The target is a KTSC domain protein from Clostridiaceae, or possibly one domain of it, and the binder is an antibody Fv.

Target sequence: MKMINISTGNIVSIGYDESRKVLRVKLKNSTYEYNRVPKNILRDFLNDLNKTKFYNSIIRHFYSVHKVR

Starting design: VH: QVQLLESGGKLVKPGGSLRLSCAASGFTVRKSLMIWIRQAPGKGLEWISYIVPGRSYTIYADSLMGRFTISRDNAKNSLYLQMNSLRTEDTAVYYCARALVDNENSPSSSFYIDHWGQGTLVTVSS VL: DIVMTQSPLSLPVTPGEPASISCRSSQSLLFDDSPNRLEWYLQKPGQSPQLLIYLASKRASGVPDRFSGSGSGTDFTLKISRVEAEDAGVYYCMQHTDVSATFGGGTKVEIK

Here is the predicted structure of the unmutated complex.
């Protein structure tokens, strides 16, 4: 999975697996994968001027999560 | 005390347009997850759209095919639903709702609808 | 979309007796690090819906303790330990696991 450096707030990088529709979010101390994230949500996330707020108000509110070990 | 009051429901011909309003008091609409939900006569509940706290990001049920637009006016503390290309199957009571976020510093928070308005009836008929 | 199937569709109940309402999802709502995003609402006759249970099992503020929610994954249950007259109405479950919220078809509880 290709990771894109974000380095904004607690977010270090993000990646997306198109075949699984999984969004990986690397934070400073942990990495999480969000399930069933449509590609348009990824596009909107990457284009948002305030990625921390997008993450906290959209990704965390609407998508189920698994911690990466 | 939280109150939500929908208005603007009326009889409209198929193909017409209508804007519903929801006046809110007792809380700040800008800071809340706001929702439109409808109920056709004698039928169950159907989610229409969300508008997220603190921004204009909006999410819609696929079944609406881009015909409806949720918005808010923070100065008037109000929520709106613009409905275009109305069809007879859009006949319903339309509810405005507020959701609370159960945010426990987890990587996945949740929300639940804690308050519903009284509803406003939209009838789409020839 | 995740389809929510409620049973029974109609539930006549004698006052003071228990009631049990089932809600089943077409896909699991369970994920390792996520809550079950399932709520129960009551719509009393002539009224708008009101929240009873959120996150499958948490009772909303002001809801009597005779109401309880349980279940995980695909099977969820709302129980009323002793039905009272004011409990009459249509009960809906709702899931919002992956954006699209969907409601069950409703269970009409009637007092005999």
């Amino acid at each position: 999975m290709k990771m894109i450096n974000i380095s904004t707030g607690n977010i270090v990088s993000i990646g997306y697996d198109e075949s699984r529709k999984v969004l990986r979010v690397k934070l400073k101390n942990s990495t999480y994968e969000y399930n069933r994230v449509p590609k348009n949500i990824l596009r909107d996330f990457l284009n948002d001027l305030n990625k921390t707020k997008f993450y906290n108000s959209i990704i965390r509110h609407f998508y189920s999560v698994h911690k990466v070990r | 005390q939280v109150q939500l009051l929908e208005s603007g429901g009326k009889l409209v011909k198929p193909g017409g347009s209508l804007r519903l309003s929801c006046a809110a008091s007792g809380f700040t609409v800008r800071k809340s997850l706001m929702i439109w939900i409808r109920q056709a006569p004698g039928k169950g509940l159907e989610w229409i759209s969300y508008i997220v706290p603190g921004r204009s990001y909006t999410i819609y049920a696929d079944s609406l095919m881009g015909r409806f637009t949720i918005s808010r006016d923070n100065a008037k503390n109000s929520l709106y639903l613009q409905m275009n290309s109305l069809r007879t199957e859009d006949t319903a009571v339309y509810y405005c709702a507020r959701a609370l976020v159960d945010n426990e510093n987890s990587p996945s928070s949740s929300f639940y609808i804690d308050h519903w308005g009284q509803g406003t009836l939209v009838t789409v008929s020839s | 979309d995740i389809v929510m199937t409620q049973s029974p569709l109609s539930l006549p109940v004698t006052p003071g007796e228990p009631a049990s309402i089932s809600c089943r999802s077409s896909q699991s709502l369970l994920f390792d690090d996520s809550p079950n995003r399932l709520e129960w609402y009551l719509q009393k006759p002539g009224q708008s819906p009101q929240l009873l249970i959120y996150l499958a099992s948490k009772r909303a503020s002001g809801v009597p303790d005779r109401f309880s929610g349980s279940g995980s994954g695909t099977d969820f249950t709302l129980k009323i330990s002793r039905v009272e007259a004011e409990d009459a109405g249509v009960y809906y479950c709702m899931q919002h696991t992956d954006v699209s919220a969907t409601f069950g078809g409703g269970t009409k509880v009637e007092i005999k």

The site spans helical residues, including Ile41, Asp44, Phe54, Ile58 and Arg60 to Phe62, strand residues such as Tyr32, Tyr34 and Val65 to Lys67, and the loop residues Arg36, Asp48, Tyr63 and Ser64. Target residues carry no prefix, while H: and L: mark the binder's heavy and light chains, each numbered sequentially. Every structure here is a model, so every effect on binding is a prediction. Each mutant is built from the incumbent, the best design so far, and compared with it.

Problem. What does H:R55I, in CDR-H2, do to the starting design?

Solution. Predicted affinity holds about level, and the edit is set aside. H:Arg55 forms a salt bridge with Asp48, whereas isoleucine rests against Lys53. The new nonpolar contact may offset the lost charge pair, or neither may be worth much.

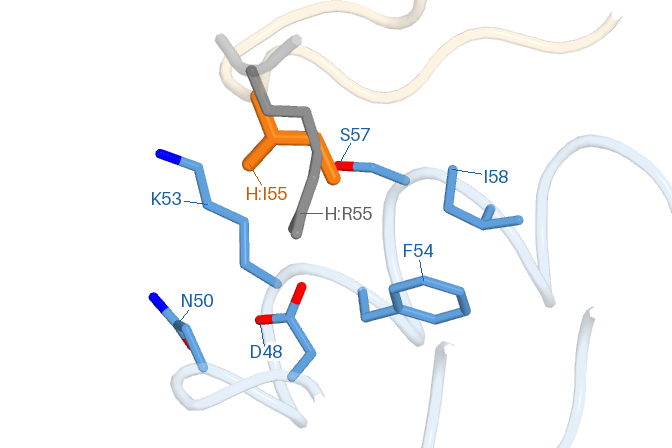
H:R55I near Asp48, Lys53 and Phe54, with the old side chain gray, the new one orange and target residues blue. The close-ups each come from a single predicted structure, whose polar contacts are dashed; the discussion ignores those that don't recur across predictions.

Problem. How does H:N103D, in CDR-H3, fare?

Solution. The prediction is essentially unchanged, so the incumbent stays. Asparagine and aspartate both only graze Arg60. A negative charge might be expected to suit an arginine, but no salt bridge forms.

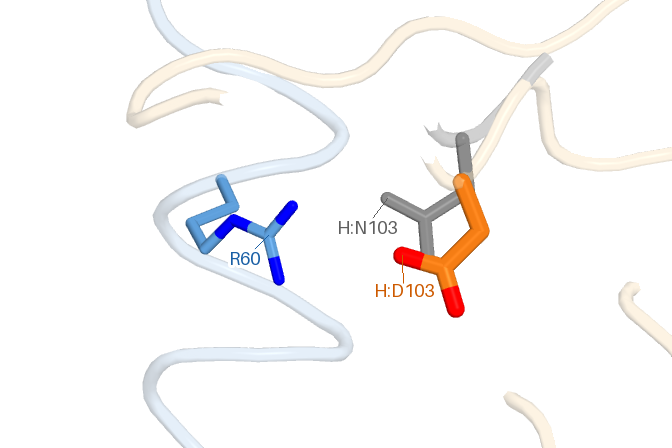
H:N103D beside Arg60.

Problem. What follows from lengthening an acidic side chain in CDR-L1 with L:D32E?

Solution. The mutant ties with the incumbent in the prediction and is not kept. Either residue just brushes Val65 and His66, so the extra methylene finds no new partner.

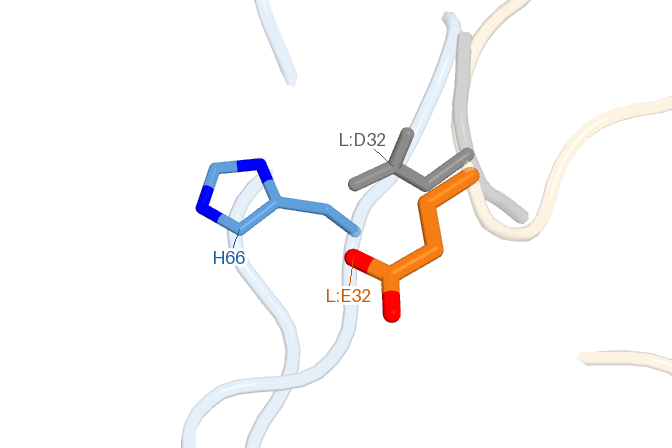
L:D32E next to His66.

Problem. How does the CDR-H3 edit H:N105T compare?

Solution. Predicted affinity hardly moves, and asparagine stays. Both side chains make only glancing contact with Arg60. The hydrogen bond from H:Ser108 to the Tyr63 backbone disappears, without evident cost.

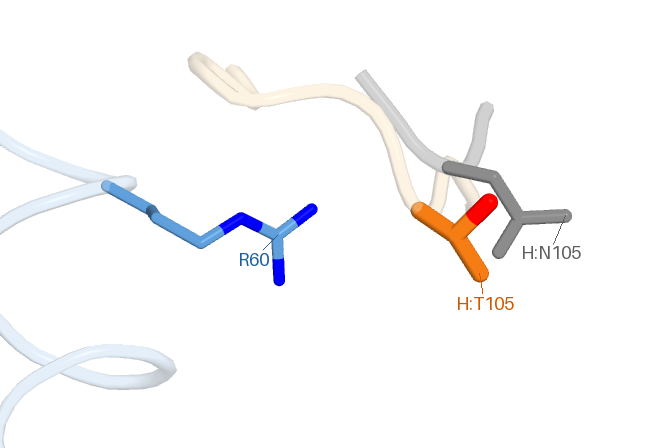
H:N105T alongside Arg60.

Problem. What happens when H:F111H puts a polar ring into CDR-H3?

Solution. The prediction is a draw, leaving the incumbent in place. H:Phe111 lies against Phe62; histidine keeps that contact and also touches and hydrogen-bonds to His61. Elsewhere, H:Gly54 loses its backbone hydrogen bond to Lys53, and H:Ser108 its bond to Tyr63. The gains and losses may cancel.

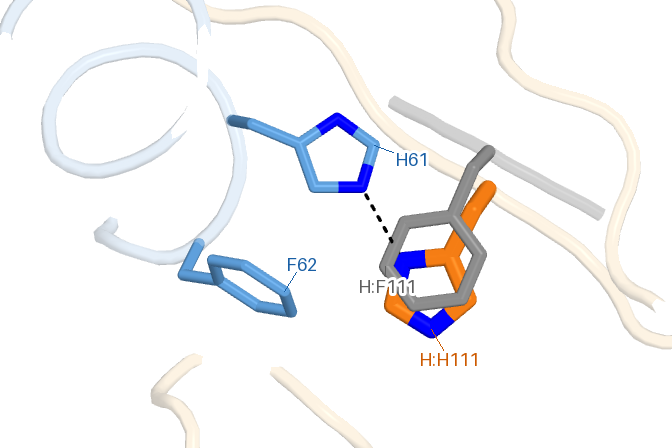
H:F111H with His61 and Phe62.

Problem. What is the effect of H:V101T, also in CDR-H3?

Solution. Predicted affinity is about the same, and valine remains. Threonine has nearly the same branched shape and leans on His61 just as valine does, with no hydrogen bond to the target from its hydroxyl.

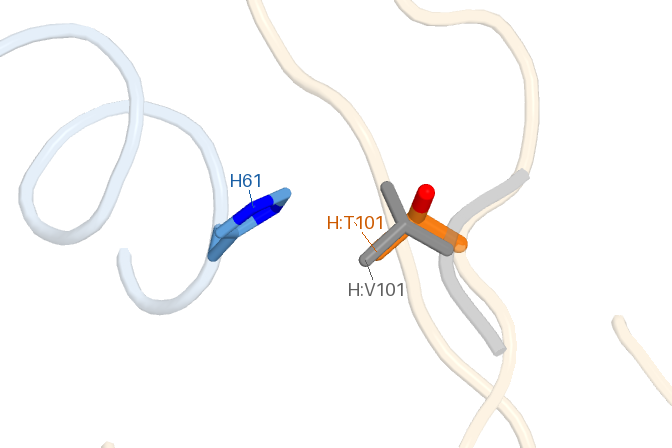
H:V101T against His61.

Problem. What does exchanging an acid for an aromatic with L:D33Y do in CDR-L1?

Solution. Predicted affinity rises, and this mutant becomes the incumbent. L:Asp33 touches Val65 and hydrogen-bonds to the backbones of Val65 and Lys67. Tyrosine gives up those bonds but spreads across Tyr32, Val65 and Lys67, while L:Phe31 gains contact with His66. A broad ring probably covers this partly nonpolar strand surface better than a small charged group does.

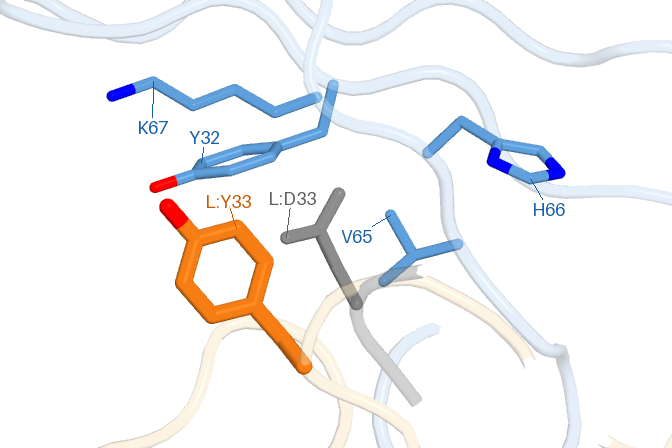
L:D33Y among Tyr32, Val65, His66 and Lys67.

Problem. With L:Tyr33 in place, how does L:D98S, in CDR-L3, perform?

Solution. It comes out behind in the prediction and is dropped. L:Asp98 forms a salt bridge with Arg36 and a hydrogen bond with Ser64. Serine loses both, though it still touches Arg36 and bonds to the Asn35 backbone. L:Phe31 also leaves His66. New contacts from L:Ile2 to Arg36 and L:Thr97 to Ser64 do not compensate, which suggests that the charge pair matters.

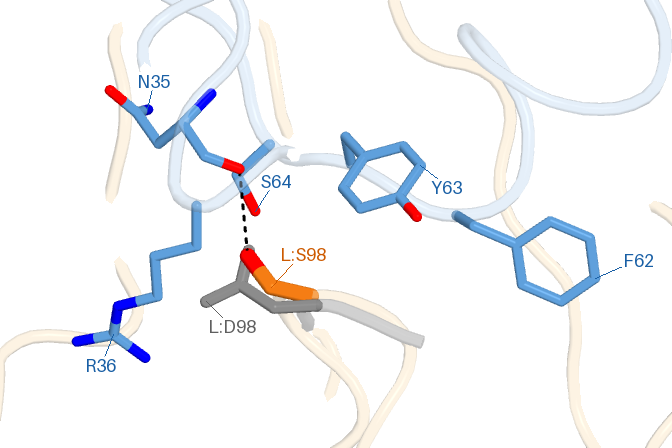
L:D98S near Asn35, Arg36 and Ser64.

Problem. What comes of changing rings in CDR-H2 with H:Y57H?

Solution. Predicted affinity falls, so tyrosine is retained. H:Tyr57 nestles among Ile41, Asp44, Phe54 and Ile58 and hydrogen-bonds to Asp44. The shorter histidine loses that bond and the Ile41 contact, and L:Phe31 parts from His66. This helical patch seems to need tyrosine's full reach.

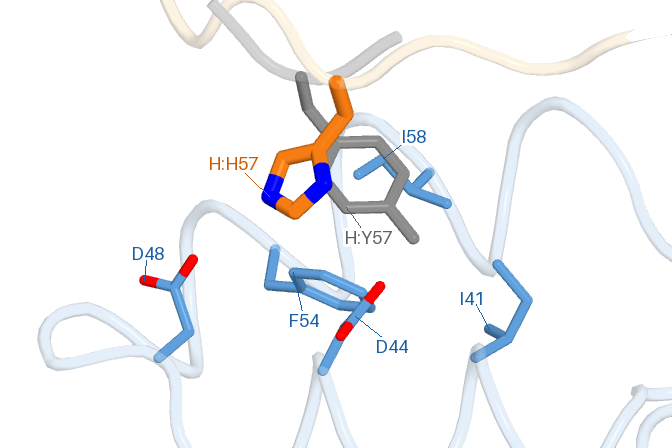
H:Y57H amid Ile41, Asp44, Phe54 and Ile58.

Problem. How does trimming a CDR-L3 side chain with L:V99A turn out?

Solution. The mutant comes out far ahead in the prediction and takes over as incumbent. Alanine keeps valine's contacts with Phe62 and Tyr63, including the backbone-to-backbone hydrogen bond with Phe62.

The differences lie elsewhere: L:Thr97 gains a backbone hydrogen bond to Ser64, L:Asp98 meets Tyr63, and framework residue L:Ile2 reaches Arg36. Meanwhile L:Asp98 loses its bond to Ser64 and L:Tyr33 its contact with Lys67. A smaller side chain may let the loop settle more snugly, though the contacts alone do not explain so large a gain.

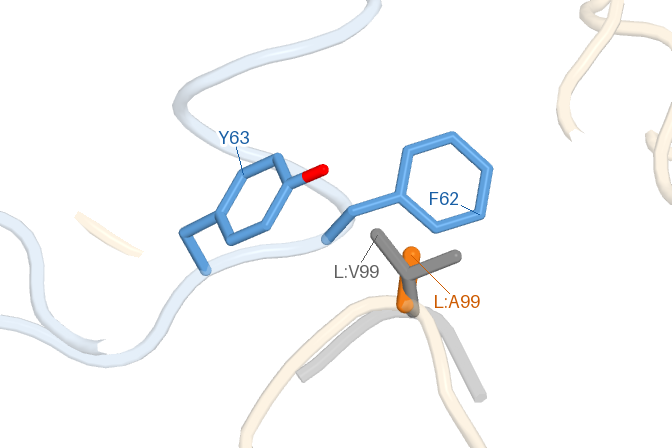
L:V99A beside Phe62 and Tyr63.

Problem. On the design carrying L:D33Y+L:V99A, what does H:Y50D do in CDR-H2?

Solution. Predicted affinity falls sharply, and the edit is rejected. H:Tyr50 sits against Phe62, while aspartate forms a salt bridge with Arg36 in a shifted pose. L:Ile2 loses Arg36, and L:Phe31 loses Asn35 and His66. The aromatic contact probably helps seat the antibody, and a new charge pair appears a poor substitute.

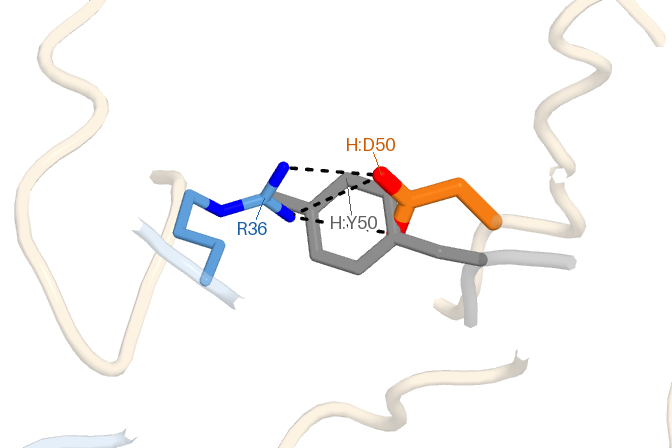
H:Y50D with Arg36, the old binder overlaid on the new pose.

Problem. What results from the isomer swap H:I59L in CDR-H2?

Solution. The incumbent stays, as the mutant comes out behind in the prediction. H:Ile59 now touches both Ile41 and Phe62, but leucine reaches only Phe62, and L:Asp98 loses contact with Tyr63. Since the two residues are similar in size and hydrophobicity, the position of the branch is the likely cause.

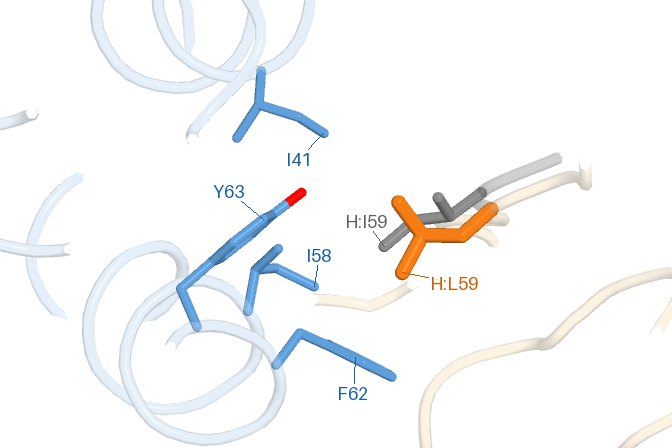
H:I59L near Ile41, Phe62 and Tyr63.

Problem. Back in CDR-L1, how does L:Y33S compare?

Solution. Predicted affinity falls, and tyrosine keeps its place. The ring covers Tyr32 and Val65, whereas serine touches only Val65. The loop's contacts also rearrange: L:Asp32 loses the backbone pairing and packing it has in the incumbent with Val65, and L:Phe31 loses His66. L:Ser34 picks up Ser64 and Val65, and L:Arg37 bonds to the Arg60 backbone. With both aspartate and serine trailing tyrosine, the ring's coverage seems to count for more than simply removing a charge.

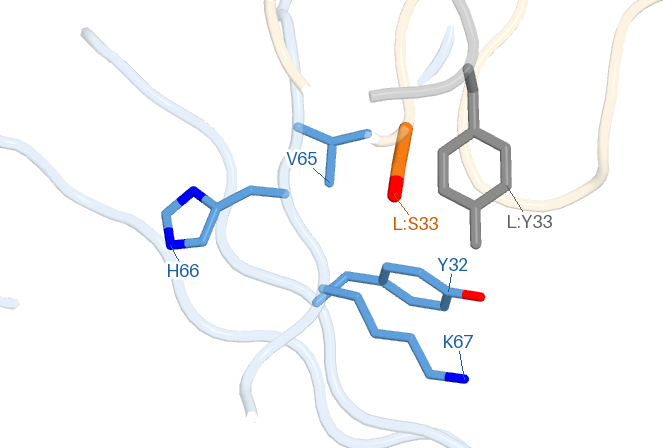
L:Y33S with Tyr32, Val65, His66 and Lys67.

Problem. What is the outcome of L:R37S, further along CDR-L1?

Solution. This mutant comes out far behind in the prediction and is discarded. L:Arg37 hydrogen-bonds to the His61 backbone, while serine makes no lasting contact with the target. H:Gly54 regains its backbone bond to Lys53, evidently to little benefit. Arginine's long, positive side chain suits backbone carbonyls near the end of a helix, which serine is probably too short to reach.

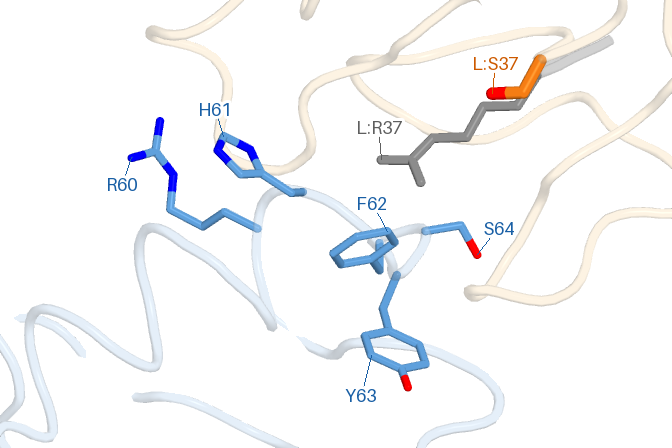
L:R37S near Arg60, His61 and Phe62.

Problem. What happens with H:P107T in CDR-H3?

Solution. Predicted affinity falls steeply, so proline stays. Both residues touch Tyr32 and make a backbone hydrogen bond to Tyr34, so the local contacts do not explain the drop. Further off, H:Glu104 loses its backbone bond to Arg60, L:Asp32 its pairing with Val65, and L:Phe31 its contact with His66, although L:Tyr33 and L:Ser34 gain contacts. Proline restricts the backbone and may hold this long loop in a shape that suits its neighbors.

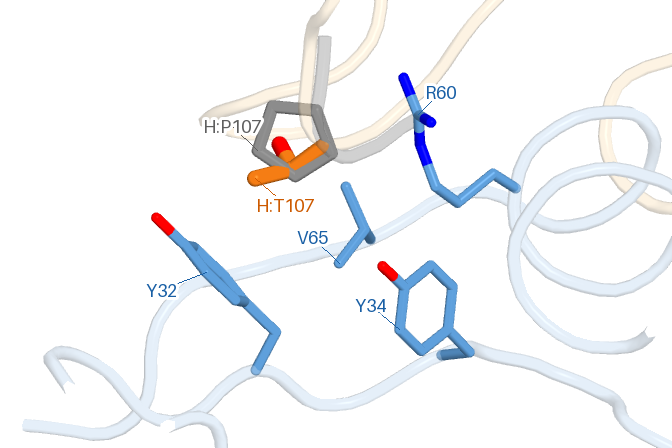
H:P107T near Tyr32, Tyr34 and Arg60.

Problem. What does removing a CDR-H2 side chain with H:Y57G do?

Solution. The mutant comes out a long way behind in the prediction and is not adopted. Glycine merely skims Ile58, giving up tyrosine's contacts with Ile41, Asp44 and Phe54. The H:Arg55 salt bridge to Asp48 also goes, as do hydrogen bonds from H:Ser109 to Arg60 and L:Thr97 to Ser64. Histidine's smaller loss fits the same reading: the less of this patch is filled, the weaker the predicted binding.

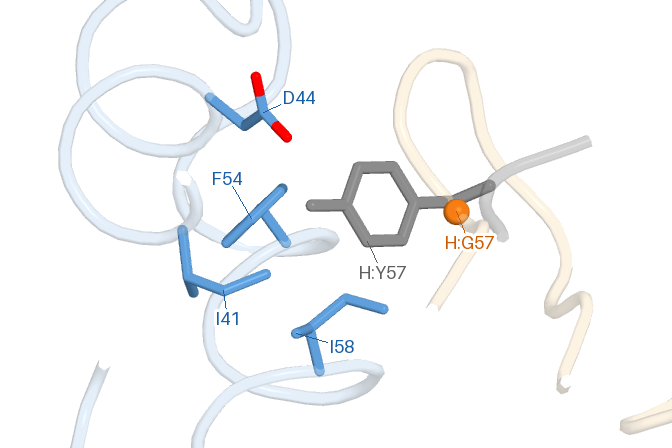
H:Y57G with Ile41, Asp44, Phe54 and Ile58.

The best design overall carries L:D33Y+L:V99A. It comes out far ahead of the start in the prediction, and its modeled interface is moderately confident.

Final design: VH: QVQLLESGGKLVKPGGSLRLSCAASGFTVRKSLMIWIRQAPGKGLEWISYIVPGRSYTIYADSLMGRFTISRDNAKNSLYLQMNSLRTEDTAVYYCARALVDNENSPSSSFYIDHWGQGTLVTVSS VL: DIVMTQSPLSLPVTPGEPASISCRSSQSLLFDYSPNRLEWYLQKPGQSPQLLIYLASKRASGVPDRFSGSGSGTDFTLKISRVEAEDAGVYYCMQHTDASATFGGGTKVEIK

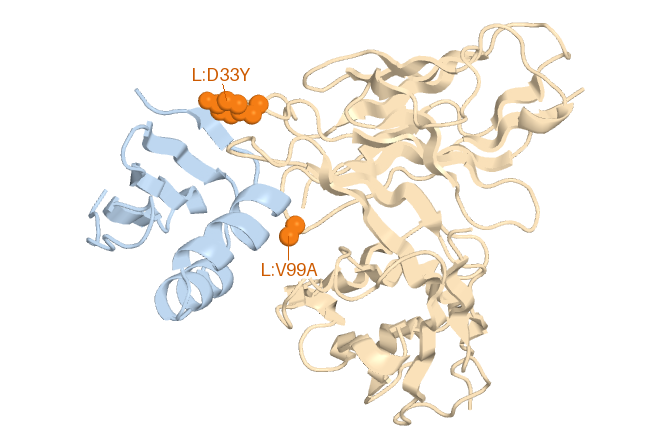
The whole final complex, with the target pale blue, the binder pale orange and the side chains that differ from the start as orange spheres.

The predictions favor a binder that surrounds Phe62 and fills the neighboring helical patch with well-fitted hydrophobic side chains. That means an aromatic at H:50, isoleucine at H:59, and tyrosine at H:57 to span Ile41, Phe54 and Ile58 while bonding to Asp44. They also favor a broad ring at L:33 over Tyr32 and Val65, and a small residue at L:99, where the backbone pairs with Phe62.

The preferred polar anchors are an acid at L:98 for Arg36 and a long hydrogen-bond donor at L:37 for the His61 backbone, with proline at H:107 probably shaping CDR-H3. The edits tried at H:55, H:101, H:103, H:105, H:111 and L:32 make little predicted difference. The models argue against shrinking the tyrosines at H:57 and L:33, removing the anchors or the proline, and trading the H:50 ring for a charge, even one that finds a salt bridge.